Q: The target is a HEPN domain-containing protein from Sulfobacillus thermosulfidooxidans.

Target sequence: MRERFSMNDPVKMWRAYAQEDLDVARHAVSVGWLNSACFHAQQCGEKWLKALLTYYGQPVPRSHDLDYLADLVEPFAKNVGDIREATLVLTEYAVSSRYPSPLEIDVDEAAQAVSYAQQIQEWAEVHLARSAD

Starting nanobody, numbered sequentially along the chain: DVQLVESGGGLVQPGGSLRLSCAASGDISGIYRMGWYRQAPGKQRELVATISSSDRTLYADSVKGRFTISRDNAKNTVYLQMNSLRPEDTAVYYCNAMKRLDDENIALYWGQGTLVTVSS

This is the structural model for those sequences.
Amino acid sequence: MRERFSMNDPVKMWRAYAQEDLDVARHAVSVGWLNSACFHAQQCGEKWLKALLTYYGQPVPRSHDLDYLADLVEPFAKNVGDIREATLVLTEYAVSSRYPSPLEIDVDEAAQAVSYAQQIQEWAEVHLARSAD
Amino acid sequence: DVQLVESGGGLVQPGGSLRLSCAASGDISGIYRMGWYRQAPGKQRELVATISSSDRTLYADSVKGRFTISRDNAKNTVYLQMNSLRPEDTAVYYCNAMKRLDDENIALYWGQGTLVTVSS
Repeated sequence: MRERFSMNDPVKMWRAYAQEDLDVARHAVSVGWLNSACFHAQQCGEKWLKALLTYYGQPVPRSHDLDYLADLVEPFAKNVGDIREATLVLTEYAVSSRYPSPLEIDVDEAAQAVSYAQQIQEWAEVHLARSAD
Repeated sequence: DVQLVESGGGLVQPGGSLRLSCAASGDISGIYRMGWYRQAPGKQRELVATISSSDRTLYADSVKGRFTISRDNAKNTVYLQMNSLRPEDTAVYYCNAMKRLDDENIALYWGQGTLVTVSS
């Protein structure tokens, strides 16, 4: 029997999708799909920030700019500075380039992108867990 | 439709200083963040510093206290002041810019790079 999801829990949906992106990013690093790893790392961070906006009852913009999303979360969350480097770097991977990049992504950069996504996830989970107290 | 031109690179002794410039031209409306990356031969690229249109800055730990990013909006130019240079700062330095295309989409542009060599 399939488990049913609550239609009234959009925060849970954002969290599930973000975790899926992190899992895909980790696998992509392991198989050498480095551009895909960075893309999914960015998506993980984006969905966690949107989960927090939803949790705080705020509008969720369609933006892919994680630094901007962090600005929107900042009035409601603590220690947003802890994820600023992650949000600034990860935003690069959701952009359209009209010109060839002179720099290629290697395995160390892709692994760092996954680490940034994990940092955002761990930070966000602390904020969601605080309501249990 | 955005062109970024870096300048100011060169050879400098350890402990010296350089100032890099990155001039943006073309369809520059919508640029909201500019920054500097660097890459030494055989190494991965590294974020050095960024500055947003609201003057929020971020620096890599390896350059904090030594490098300062700033901008001149009248010239559409960002600067990287590099002080107390070390041999490990040797790299090609690339300027980039992020531009908002619409409510959802962002574009990223890169310059061609300027070489900084820190050597006796």

A: All structures and binding effects discussed here are computed predictions, not measurements.

Q: Consider L58->D with M98->L. Does the pair raise, lower, or preserve binding?

A: It raises predicted binding and becomes the parent sequence. In CDR2, D58 keeps the leucine's contact with target L88 but leaves target E85. In CDR3, methionine rested against target T91 and E92, while L98 only grazes T91 and V95. Binder L47 also gains target L88, but other contacts disappear, so neither the cause nor the responsible substitution is clear.

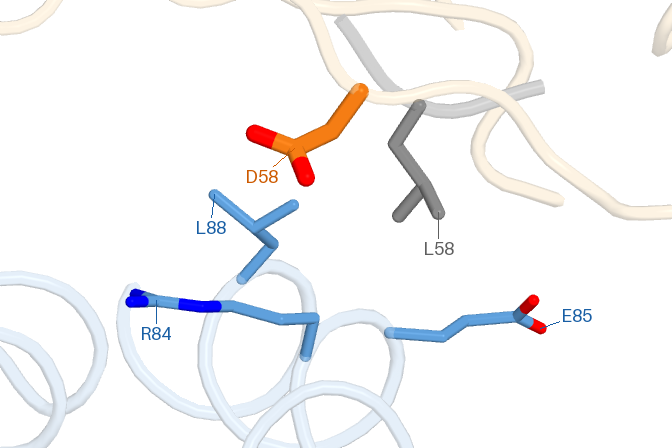
L58->D, with the old side chain gray, the new one orange, and target R84, E85 and L88 blue. In every panel, a dashed line is a polar contact in that particular model; the text counts only contacts that most of the models share.

Q: Compared with the parent sequence, does the D58->Y candidate have improved binding?

A: Yes, predicted binding improves, and Y58 is kept. Aspartate reached only target L88; tyrosine also lies against R84 and E85 and hydrogen bonds to E85. Its ring probably covers this mixed surface better while removing a negative charge near a glutamate.

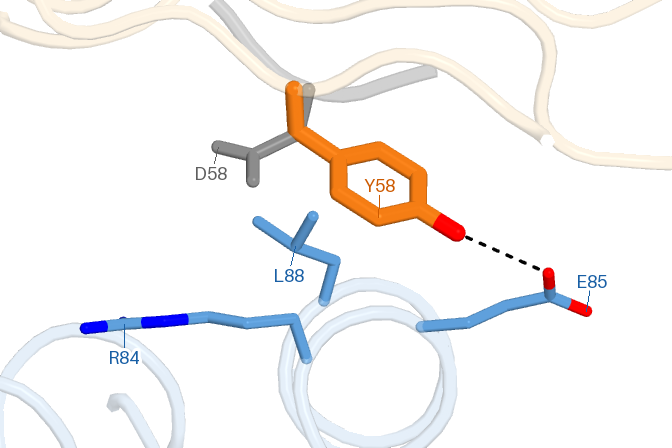
D58->Y beside target R84, E85 and L88.

Q: Any binding penalty from R33->A with A107->E?

A: Yes, a predicted penalty, so the parent stays. In CDR1, R33 forms salt bridges with target D65 and D67 and leans on L88; alanine loses all of this. In CDR3, position 107 trades packing on target Y99 for a faint touch on V95. The binder also shifts, and either substitution could be responsible.

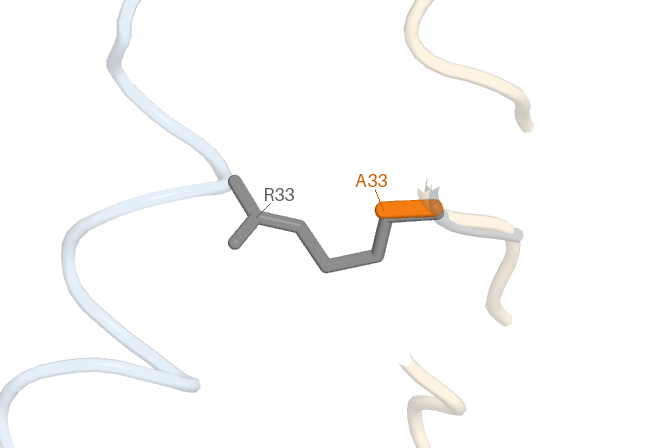
R33->A, with the old binder overlaid on the new pose.

Q: Is binding enhanced by D103->E with A107->V?

A: No, it is essentially unaltered in the prediction, and neither is kept. In CDR3, D103 only brushed target S63, whereas the longer glutamate reaches P61 and hydrogen bonds to the R62 backbone. Binder position 107 moves from target Y99 to R98. Extra contacts need not bring a gain.

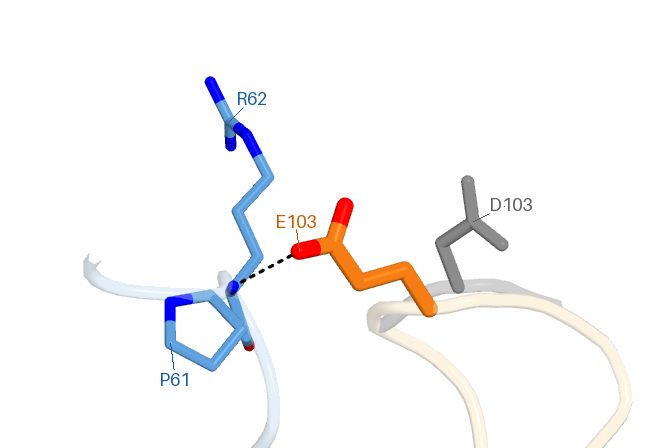
D103->E beside target P61 and R62.

Q: Is the binder worse after R33->G with E104->D?

A: No, it is predicted to bind about the same, and the parent stays. Glycine gives up the bridges to target D65 and D67, and the pose moves. In CDR3, D104 retains the salt bridge to target R62 but loses the packing there and a hydrogen bond to H64. The contacts don't explain why these losses are tolerated.

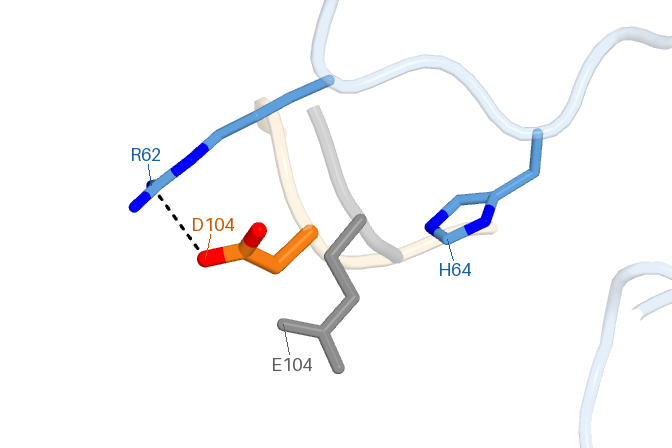
E104->D near target R62 and H64, with the old binder overlaid on the new pose.

Q: Does L98->P with L108->G improve binding, or is it a liability?

A: It's a predicted liability and is dropped. Proline loses the leucine's light contacts with target D65, T91 and V95. In CDR3, L108 sat against target E92 and V95, while glycine merely skims V95 and S96. Lost packing or altered backbone flexibility could account for the decline.

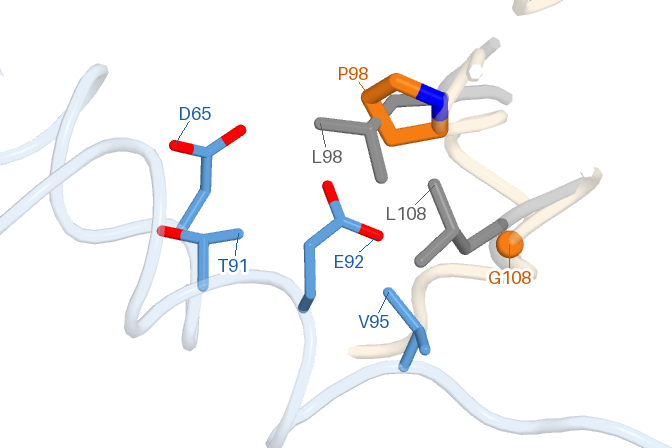
L108->G and L98->P near target D65, T91, E92 and V95.

Q: Consider S29->F. Does it raise, lower, or preserve binding?

A: It preserves predicted binding and is not adopted. Neither side chain at this CDR1 position holds a contact with the target, so the ring apparently has nothing to grip.

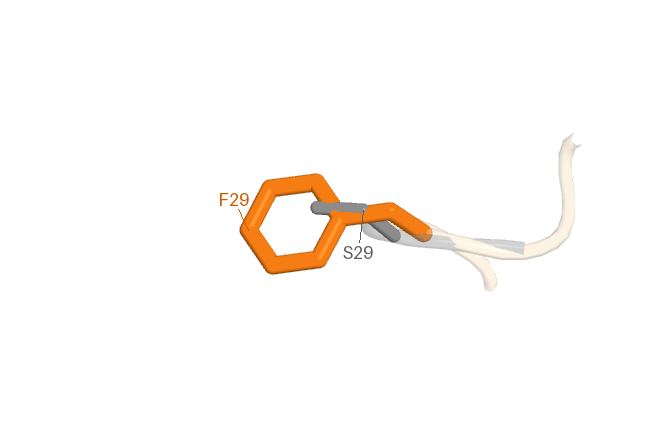
S29->F in the binder.

Q: Against the parent sequence, does combining S29->F, Y32->F and I106->R improve binding?

A: No, predicted binding declines, so the parent stays. F29 still has no partner. In CDR1, F32 lacks the hydroxyl that hydrogen bonded to target D65 and hardly reaches it. In CDR3, R106 meets target V95 as isoleucine did. A charge beside that nonpolar residue may be costly, though this candidate doesn't isolate it.

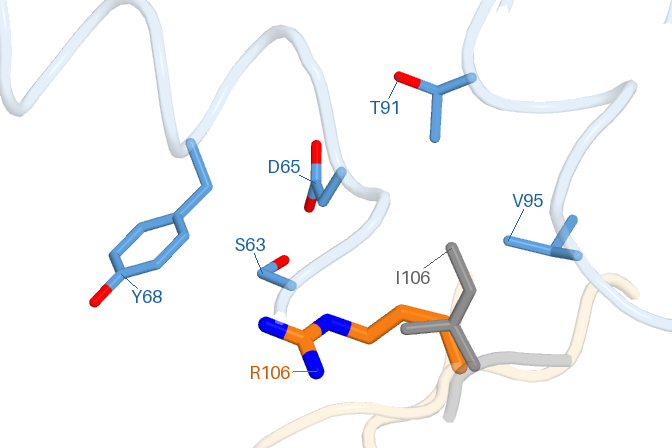
I106->R near target S63, D65, Y68, T91 and V95.

Q: Any binding penalty from R33->H?

A: Yes, a computed penalty, so arginine remains. Histidine loses the bridges to target D65 and D67 and only grazes L88. Shorter and mostly neutral, it may fit this acidic patch poorly. Lost charge cannot be the whole explanation, since the glycine candidate holds level.

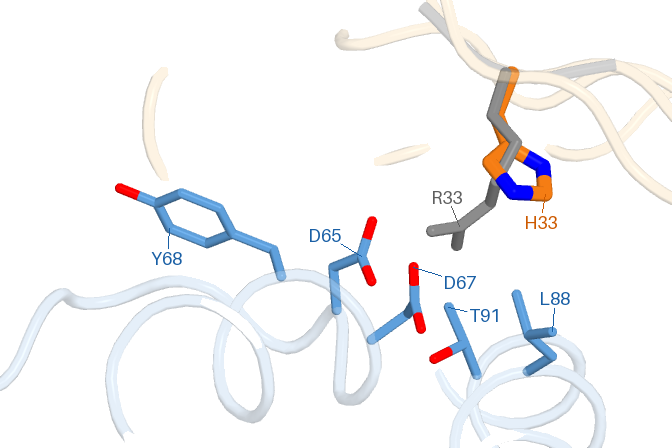
R33->H near target D65, D67 and L88.

Q: Is binding enhanced by T50->N, L98->I and A107->P together?

A: No, predicted binding is greatly diminished, and all are dropped. CDR2 position 50 still meets target L88, and binder position 98 stays marginal, but proline loses target Y99. Despite some new packing elsewhere, hydrogen bonds vanish from binder Y32, Y37 and E104 to target D65, E92 and H64, respectively. Proline may distort CDR3, though the blame could be shared.

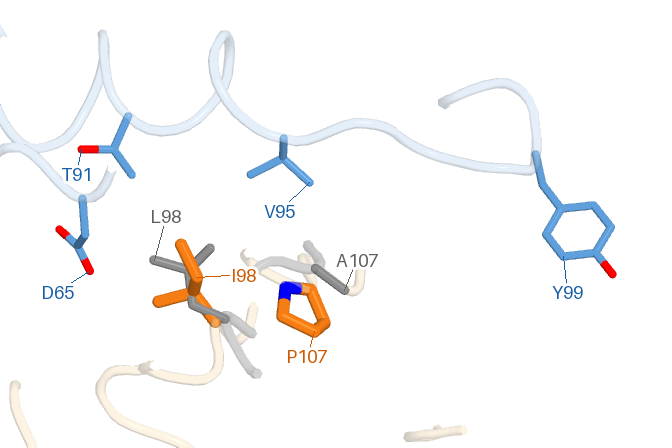
L98->I and A107->P near target D65, T91, V95 and Y99.

Q: Is the binder worse after Y32->F with Y109->I?

A: No, modelled binding is about the same, and the parent stays. F32 loses the hydrogen bond to target D65, and CDR3's I109 loses the ring's contact with target Y99. A new hydrogen bond from binder N96 to target E92 may compensate. This tolerance of F32 makes R106 the likelier culprit in the earlier combination.

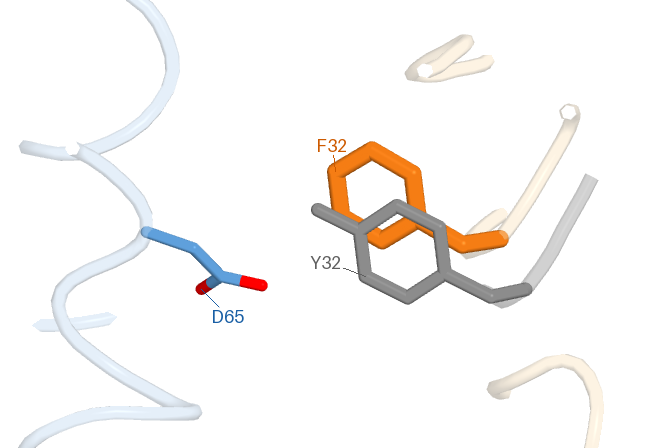
Y32->F beside target D65.

Q: Does L98->K with E104->W improve binding, or is it a liability?

A: It's a large predicted liability and is discarded. Tryptophan lies against target R62 and H64 without glutamate's salt bridge or hydrogen bond. Lysine only brushes target L88 and T91, possibly leaving its charge unpaired. Binder R33 also loses its bridge to target D65. Either substitution may contribute.

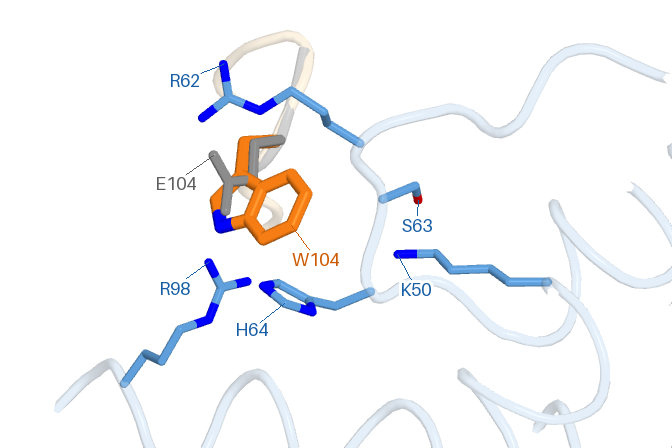
E104->W near target R62, S63 and H64.

Q: Consider R33->E, L98->V and Y109->W. Do they raise, lower, or preserve binding?

A: They lower predicted binding sharply, and none is kept. E33 loses the bridges to target D65 and D67 and plausibly repels both. Binder V98 loses the leucine's faint contacts, W109 leaves target Y99, and the binder repositions, so charge reversal may be only part of the cause.

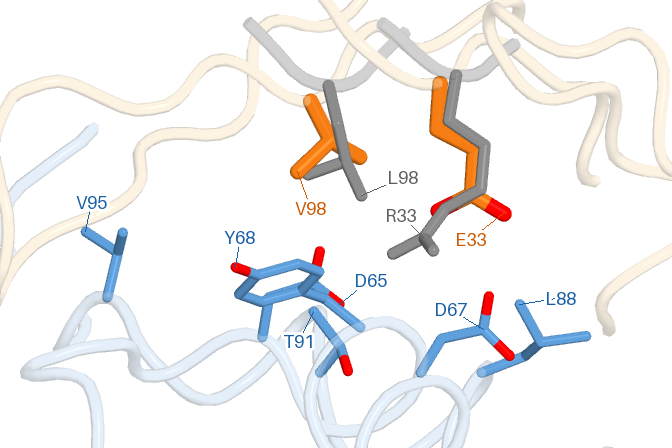
R33->E and L98->V near target D65, D67, L88, T91 and V95.

Q: Compared with the parent sequence, do M34->S, S53->D and I106->M improve binding?

A: Yes, predicted binding improves, making this the new parent. Binder positions 34 in CDR1 and 53 in CDR2 have no stable target contact before or after. Isoleucine packed only against target V95, while flexible methionine also reaches H64, D65 and T91. That broader fit is the likeliest explanation, although it isn't isolated.

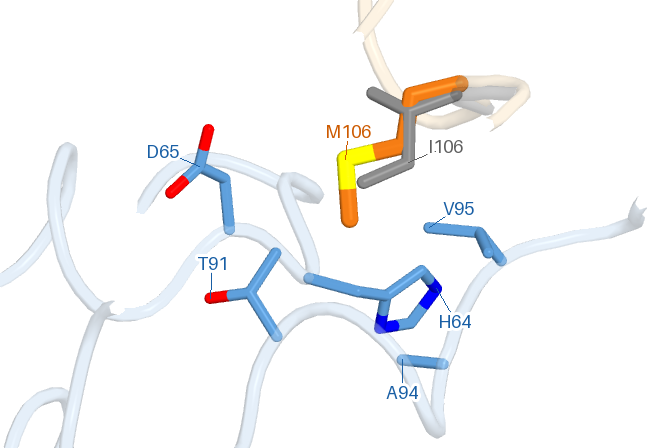
I106->M near target H64, D65, T91, A94 and V95.

Q: Any binding penalty from S29->F on this parent?

A: None predicted, and no bonus either, so serine stays. Again, neither residue engages the target.

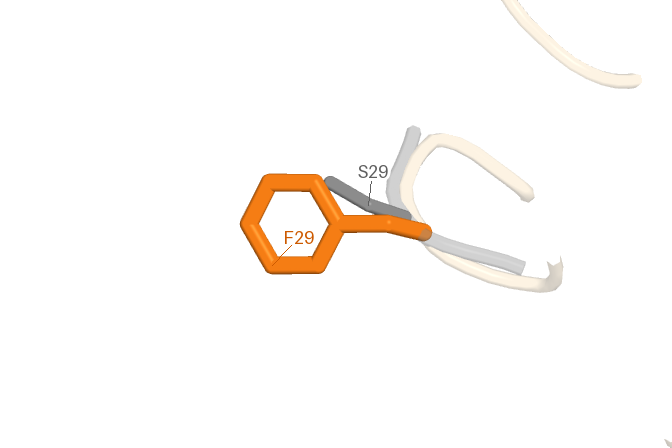
S29->F in the binder.

Q: Which design is best overall?

A: The one carrying M34->S, S53->D, L58->Y, M98->L and I106->M. It is predicted to bind far better than the start, with a confidently modelled interface.

Final sequence: DVQLVESGGGLVQPGGSLRLSCAASGDISGIYRSGWYRQAPGKQRELVATISDSDRTYYADSVKGRFTISRDNAKNTVYLQMNSLRPEDTAVYYCNALKRLDDENMALYWGQGTLVTVSS

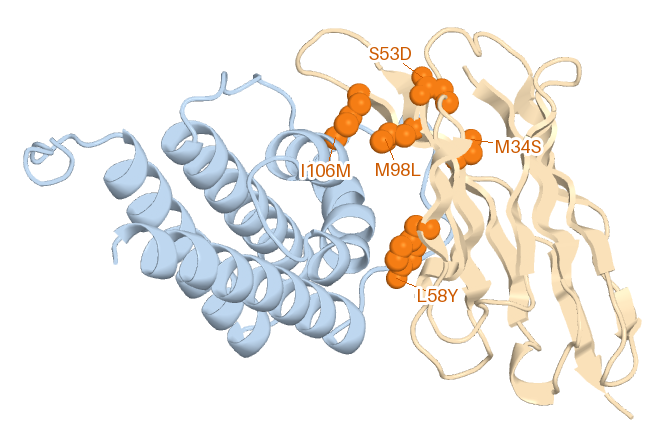
The final complex, with the target pale blue, the binder pale orange, and side chains that differ from the start as orange spheres.

Q: What does this target want from a binder?

A: The predictions most clearly favor tyrosine at binder position 58, against target R84, E85 and L88. Combined substitutions suggest nonpolar side chains around target V95, with methionine at binder position 106 and leucine at 108.

The favored design also matches charges: binder R33 and R56 face target D65, D67 and D71, binder E104 faces target R62, and binder R45 faces target E92 and E109. In the framework, binder L47 covers target L88 and V89, and binder Y94 and W110 cover target P102 and L103, though these, R45 and R56 are never varied.

The predictions disfavor histidine at binder position 33, and combinations that put alanine or glutamate there, a positive charge at 98 or 106, tryptophan at 104, proline at 98 or 107, or glycine at 108. A ring at position 29 brings no predicted benefit.